The target is the small terminase subunit of a tailed bacteriophage (Caudoviricetes), part of the machinery that packages viral DNA. The site is a largely hydrophobic surface of helices and connecting loops, interspersed with charged side chains, and the binder is a 118-residue nanobody.

Target sequence: MSMTRRQKREAQQQRADMQAVLGTPEGRRVIAWVLDRCGLLAPNLRADPIHEGRRAVGLDIVSAMEAIDPLILPRILAEEITRKQRDASEQPEELSDED

Starting nanobody: QVQLVETGGGLVQAGGSLRLSCATSGFVSNIIMMGWYRQAPGKERELVASILNTGNIAYADSVKGRFTISRDNAKNTISLEMNSLKPDDTAVYYCNIIRRAGGLVSNWGQGTQVTVSS

Here is the predicted structure of the unmutated complex.
């Protein structure tokens, strides 16, 4: 079953909006916050239906982002780590090996 | 305390294969993501492949179809199987983990040299 004209227009707009969000540091920070709320940044994956449902939404978002930039999730996480290090220290730093 | 050690690098002819492995010096808990990065002379370090703890895998376009990342869940180690190697793959390859210790923290290996000759 092919998409209707309305469905195609909505998908194109959604893709464009995601591109805009991913194009700014602020947008990427909001995405990181959302993914954390979805449980994707938690080390232990709880198996009950509520947590599984939240992760499924998060993975749908990751899929949409990866359609635009396949390496976006690692980039977002690296930025989160760098920001936290800067906030915790005077020199966000420092070693090129860590970048 | 946490140390990552890469092995499996070396010199190989174009078209050849190598398998990199990453081991920890001890038990590491709360891992969110594991991955491989590389840095060629005069270039910035770039992500090659990653595995999220959900199993989601991402590859750089330049290696997709040629490289395969895998994870040993029992040991929290990762490997990178590199096939159809090209001179452009020449770089130091680094293992990376991202884990939750309050906030997100990152650990890096010292790197292993991969050299692909024409």
């Amino acid at each position: 079953m092919s998409m209707t004209r309305r469905q195609k227009r909505e998908a194109q707009q959604q893709r464009a909006d995601m591109q805009a969000v991913l194009g700014t540091p602020e947008g990427r920070r909001v995405i990181a916050w959302v993914l954390d709320r979805c449980g994707l940044l938690a080390p232990n994956l709880r198996a009950d239906p509520i947590h599984e449902g939240r992760r499924a939404v998060g993975l749908d978002i990751v899929s949409a982002m990866e359609a635009i930039d396949p390496l976006i999730l690692p980039r977002i996480l690296a930025e989160e780590i760098t920001r936290k290090q800067r906030d915790a220290s005077e020199q966000p730093e420092e070693l090129s090996d860590e970048d | 305390q946490v140390q990552l050690v890469e092995t499996g690098g070396g010199l190989v002819q174009a078209g050849g294969s190598l398998r990199l492995s990453c081991a920890t010096s001890g038990f590491v808990s709360n891992i969110i993501m594991m991955g491989w990065y590389r840095q060629a002379p005069g270039k910035e370090r770039e992500l090659v492949a990653s595995i999220l703890n959900t199993g989601n895998i991402a590859y750089a376009d330049s290696v997709k179809g040629r490289f395969t990342i895998s994870r040993d869940n029992a040991k929290n180690t990762i490997s990178l199987e590199m096939n159809s190697l090209k001179p452009d793959d020449t770089a130091v390859y680094y293992c990376n983990i991202i884990r939750r210790a309050g906030g997100l923290v990152s650990n890096w290996g010292q790197g292993t040299q991969v050299t692909v000759s024409s």

Numbering runs sequentially along each chain and follows no antibody scheme. All structures and outcomes here come from computation, with no experiment behind them. Each variant is made from, and compared with, the best design so far, called the reference.

The first mutation is p.Met33Leu in CDR1, where the methionine lies against the target's Leu73, Pro74 and Leu77. Predicted affinity is essentially unchanged, so Met33 stays. Leucine reaches the same residues, although the neighbouring binder residue Ile32 loses touch with the target's Ala42 and Pro43. This greasy patch seems to accept either aliphatic side chain.

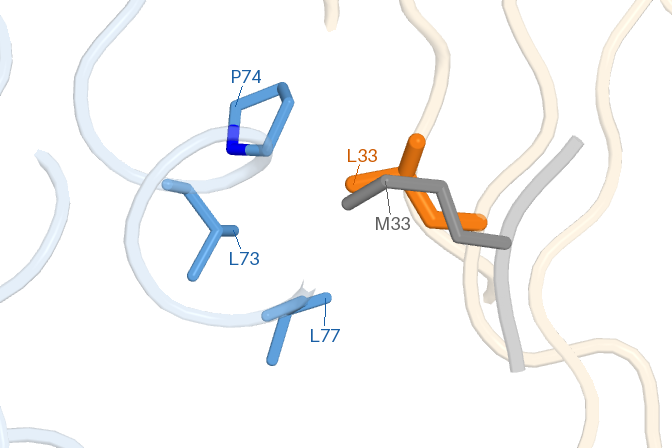
The p.Met33Leu site beside target Leu73, Pro74 and Leu77, with the old side chain gray, the new one orange and target residues blue. Throughout, dashed lines are the polar contacts of just the one model drawn; only those that persist from model to model count as bonds in the text.

In CDR2, p.Asn56His replaces an asparagine that hydrogen-bonds to the target's Glu66. This is predicted to improve binding, and the variant becomes the reference. Histidine preserves the hydrogen bond while also packing against target Leu59, Val62 and Glu66. The likely advantage is that its ring offers both a polar nitrogen for the carboxylate and a flat face for the nearby hydrocarbon.

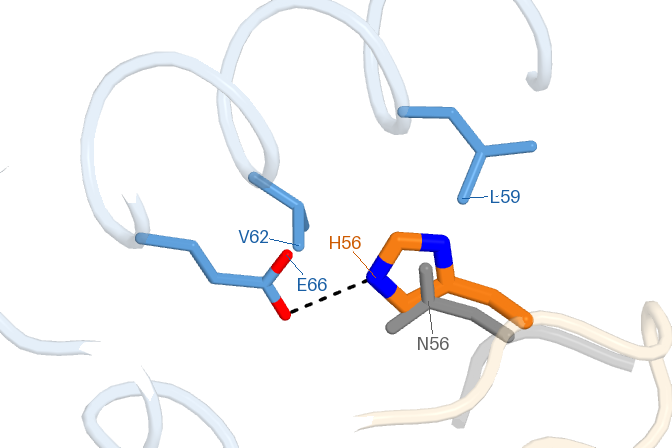
The p.Asn56His mutation with target Leu59, Val62 and Glu66.

Next door, p.Ile57Ala shortens a side chain that has no persistent contact with the target. The variant ranks higher, and Ala57 is carried forward. Alanine makes no steady contact either, but the binder's Ser50 now rests on target Pro74. The effect is presumably indirect, perhaps a small change in how CDR2 settles, and the contacts alone do not establish a cause.

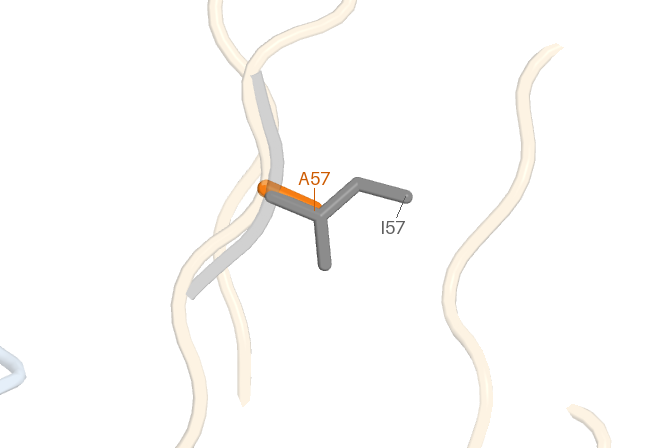
The p.Ile57Ala mutation, with no target residue near enough to draw.

Two CDR3 mutations come together in p.Ala101Arg and p.Leu104Phe. Ala101 has no stable contact, while Leu104 leans on the target's Ile81. The pair is predicted to bind more tightly, and both join the reference. Arg101 finds no steady partner, whereas Phe104 spreads across target Leu41, Leu77, Glu80 and Ile81. Elsewhere, the binder's Asn30 eases away from target Pro43. A broad ring covering more hydrophobic surface is a plausible explanation, but this variant cannot divide the credit between the mutations.

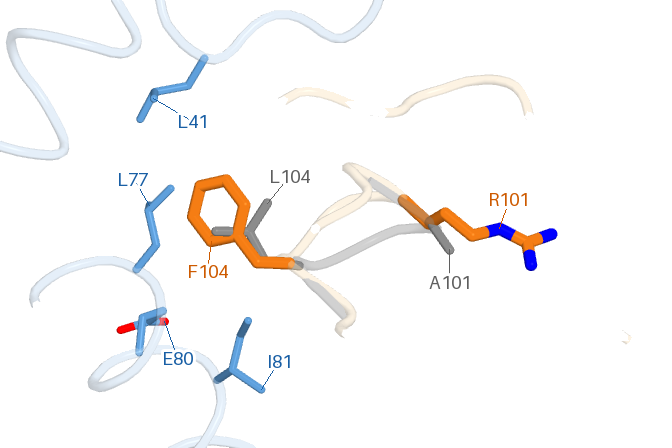
The p.Leu104Phe and p.Ala101Arg mutations, with target Leu41, Leu77, Glu80 and Ile81.

Back in CDR2, p.Ala58Val alters a residue that only grazes the target's Glu66, Pro70 and Leu71. Predicted affinity is lower, and alanine is retained. Valine brushes the same residues and Pro74 without packing firmly on any, and the binder's Ser50 loses its contact with Pro74. The branched side chain may nudge this strand out of position while adding little of its own.

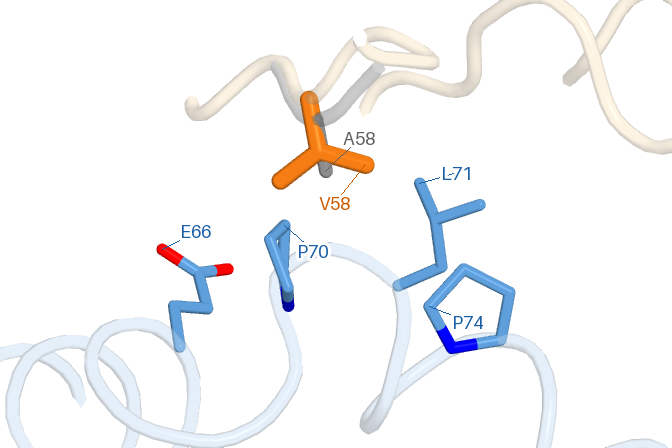
The p.Ala58Val mutation near target Glu66, Pro70, Leu71 and Pro74.

With p.Phe104Asn, a small amide replaces the ring that covers target Leu41, Leu77, Glu80 and Ile81. This is predicted to impair binding severely, so Phe104 remains. Asparagine merely skims target Ile81 and Gln85. The binder's Asn53 gains a hydrogen bond to the backbone of target Pro43, but its Arg100 ends up close to the like-charged Lys84 of the target. Most likely, a short polar side chain cannot replace the lost hydrophobic packing. That supports an important role for Phe104, though it does not test whether Arg101 helps.

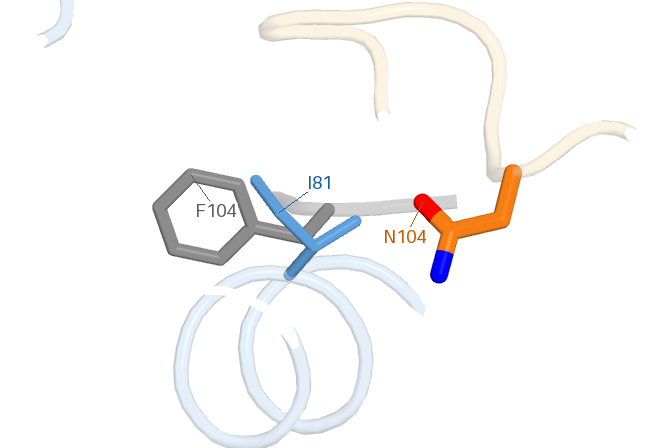
The p.Phe104Asn mutation beside target Ile81, with the old binder superimposed on the new pose.

The mutation p.Tyr59Asn concerns a CDR2 tyrosine in only glancing contact with the target's Pro70 and Leu71. The variant ranks about level with the reference and is not adopted. Asparagine sits just as loosely against the same residues, which suggests that the aromatic ring contributes little at this edge of the interface.

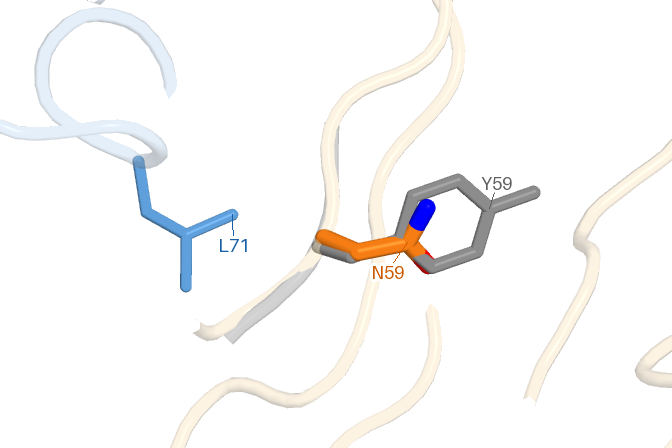
The p.Tyr59Asn mutation next to target Leu71.

Another variant combines p.Asn53Tyr with p.Tyr59Asp. Asn53 hydrogen-bonds to the backbone of target Ala42 and packs against Leu45, while Tyr59 has its light contact with Pro70 and Leu71. Together they are predicted to bind more weakly, and neither is kept.

Tyr53 looks well connected: it hydrogen-bonds to the target's Leu40 backbone and to Arg55, and packs against Leu40, Pro43 and Arg55. The binder's Asn30 also gains a hydrogen bond to target Asn44, and Asp59 stays peripheral. However, the original contacts of position 53 are gone, and the binder's Ser50, Thr54 and Arg100 lose their packing on target Pro74, Leu45 and Pro43, respectively. The bulky tyrosine may be making room at its neighbours' expense, although a penalty from the new charge at 59 cannot be excluded.

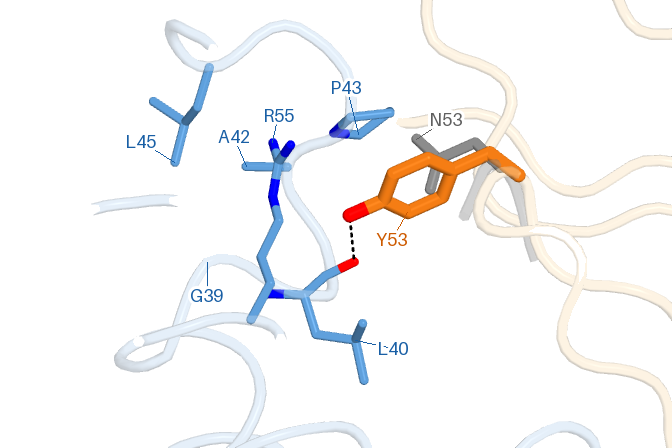
The p.Asn53Tyr mutation among target Leu40, Ala42, Pro43, Leu45 and Arg55.

The pairing of p.Tyr59His and p.Gly103Asn changes two marginal residues, the tyrosine beside target Pro70 and Leu71 and a CDR3 glycine that hardly reaches target Lys84. There is no appreciable change in predicted affinity, and the reference stands. His59 is as loosely engaged as tyrosine, Asn103 packs against Lys84, and the binder's Asn30 returns to target Pro43. These extra contacts are probably too exposed to be worth much.

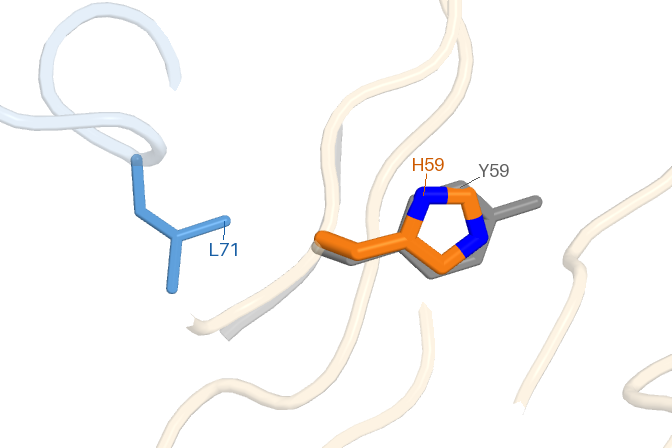
The p.Tyr59His mutation next to target Leu71.

In p.Ser50Leu, the residue exchanged is the CDR2 serine resting on the target's Pro74. The variant ranks far lower and is dropped. Leucine still touches Pro74, and the binder's Asn30 and His56 pick up target Pro43 and Val62, respectively, but its Met33 loses target Leu73. There seems to be room for only a small residue here, so even a hydrophobic side chain facing a hydrophobic surface can disturb the packing around it.

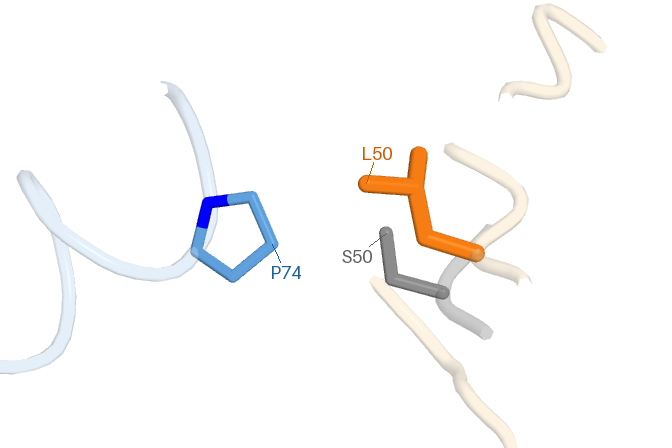
The p.Ser50Leu mutation against target Pro74.

Next come p.Leu52Val and p.Tyr59Phe together. Leu52 packs against the target's Leu73, and Tyr59 brushes Pro70 and Leu71. The combination is predicted to impair binding, so both original residues stay. Phe59 keeps the same faint contacts, while Val52 now scarcely reaches Leu73. Valine is one carbon shorter than leucine, which makes lost reach the natural suspect, though this pair alone does not prove it.

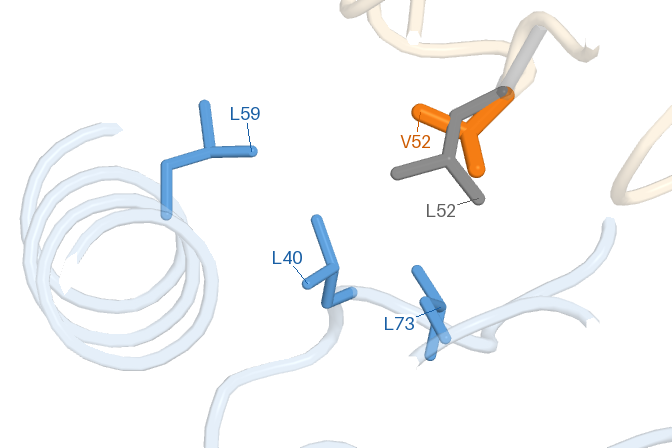
The p.Leu52Val mutation with target Leu40, Leu59 and Leu73.

In CDR1, p.Ile32Val trims a side chain lying on the target's Leu41 and Pro43. Predicted binding is much the same, and Ile32 is retained. Valine holds both contacts, and the binder's Asn53 adds a hydrogen bond to the Pro43 backbone. The extra methyl group of isoleucine appears dispensable against this loop.

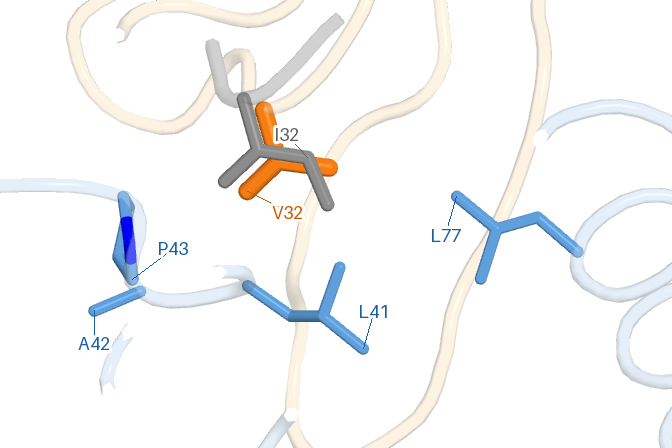
The p.Ile32Val mutation with target Leu41, Ala42, Pro43 and Leu77.

On its own, p.Tyr59Phe removes the hydroxyl from the ring that skims target Pro70 and Leu71. It ranks alongside the reference, which is left as it is. Phenylalanine makes the same slight contacts. Since this mutation is neutral alone, the earlier double variant's lower predicted affinity most likely comes from p.Leu52Val.

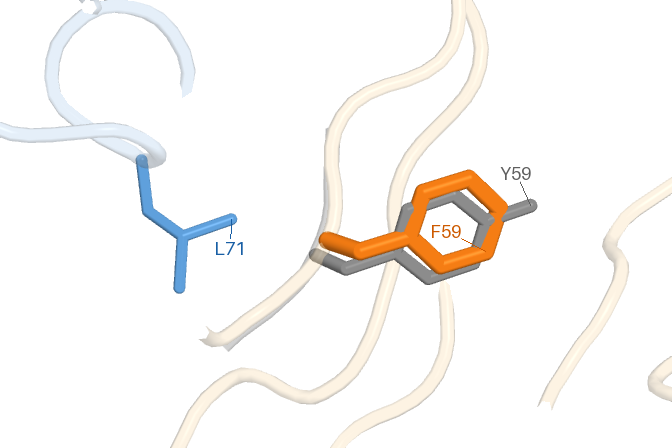
The p.Tyr59Phe mutation next to target Leu71.

The mutation p.Leu52Pro returns to the leucine packed against target Leu73. This variant is predicted to bind much more weakly and is set aside. Proline has no steady target contact, and other parts of CDR2 let go too: Asn53 loses target Leu45, and His56 loses its packing on target Leu59 and Glu66. New contacts from the binder's Asn30 and Asn53 to target Pro43 do not compensate. Like valine, proline falls short of Leu73, and its constrained backbone probably distorts the loop as well.

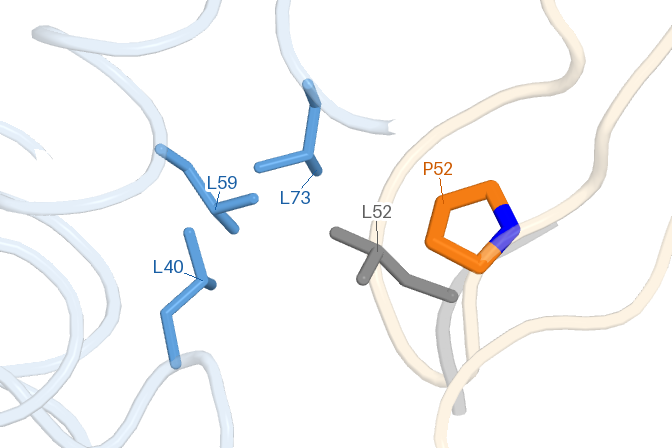
The p.Leu52Pro mutation with target Leu40, Leu59 and Leu73.

With p.Ile31Val, the change falls on a CDR1 residue that only just reaches the target's Pro43. Predicted affinity holds steady, and the mutation is not taken up. Valine is equally peripheral, while the binder's Asn30 packs on Pro43 and its Asn53 hydrogen-bonds to that residue's backbone. Those same contacts appear in both neutral and unfavourable variants, so they are a poor guide to the ranking.

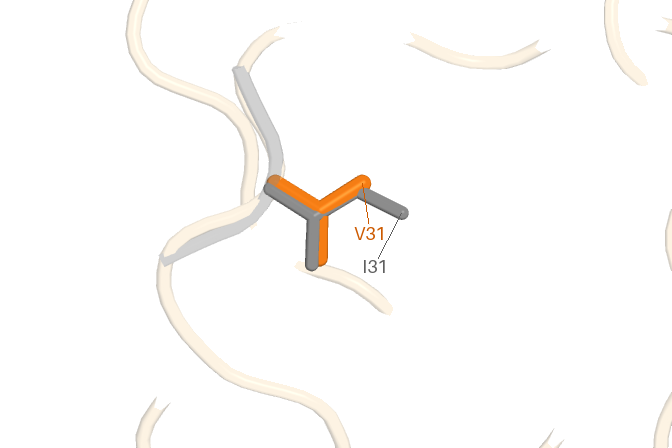
The p.Ile31Val mutation, with no target residue within drawing range.

The mutation p.Asn30Gln lengthens a CDR1 amide that, in the reference, sits at the fringe of target Pro43. The ranking hardly moves, and Asn30 stays. Glutamine packs more fully against Pro43, but this contact at the rim apparently adds little.

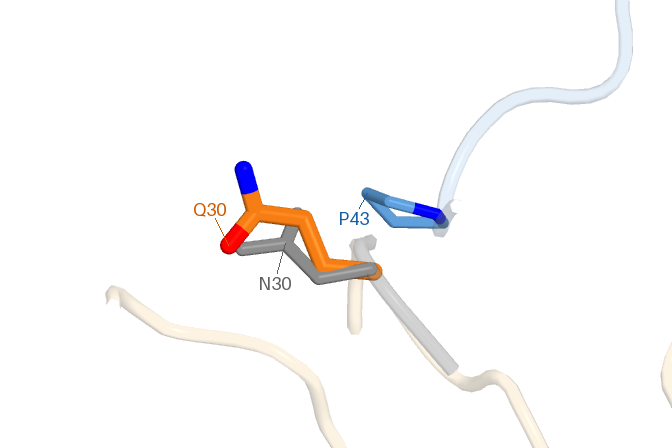
The p.Asn30Gln mutation beside target Pro43.

The best design overall carries p.Asn56His, p.Ile57Ala, p.Ala101Arg and p.Leu104Phe. It ranks far higher than the starting nanobody, and its interface is predicted with confidence.

Final nanobody: QVQLVETGGGLVQAGGSLRLSCATSGFVSNIIMMGWYRQAPGKERELVASILNTGHAAYADSVKGRFTISRDNAKNTISLEMNSLKPDDTAVYYCNIIRRRGGFVSNWGQGTQVTVSS

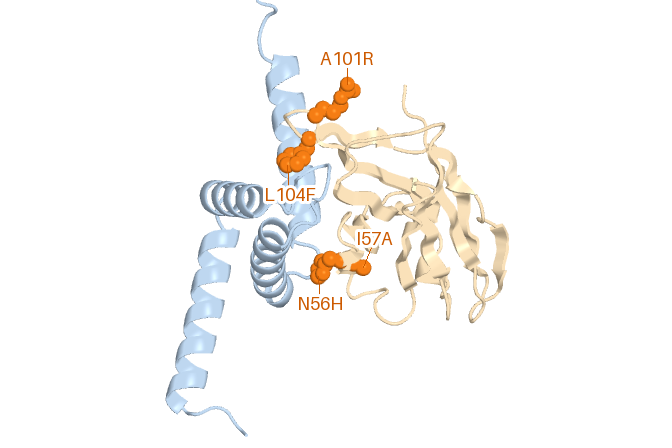
The final complex, with the target pale blue, the binder pale orange and the side chains that differ from the start as orange spheres.

For this target, the predictions favor well-fitted hydrophobic packing with a few polar anchors. They favor a large hydrophobic ring at binder position 104 over target Leu41, Leu77, Glu80 and Ile81, leucine at 52 to reach Leu73, and histidine at 56 to pack by Leu59 while hydrogen-bonding to Glu66. Methionine or leucine serves at 33, and isoleucine or valine at 32. Small residues are preferred at 50, 57 and 58.

The modelled interface also relies on binder residues never varied alone. Leu47 covers target Leu71 and Pro74, Ile98 covers Leu77 and Ile81, and Asn53 and Thr54 hold the loop around Ala42 and Leu45. Arg100 forms a salt bridge with target Asp36 and a hydrogen bond to the Leu41 backbone.

The predictions argue against a small polar residue at 104, a shorter side chain or proline at 52, added bulk at 50 or 58, and, less certainly, tyrosine at 53. The substitutions tried at 30, 31, 59 and 103 bring no predicted gain, so extra contacts at the rim look less valuable than preserving the fit at the centre.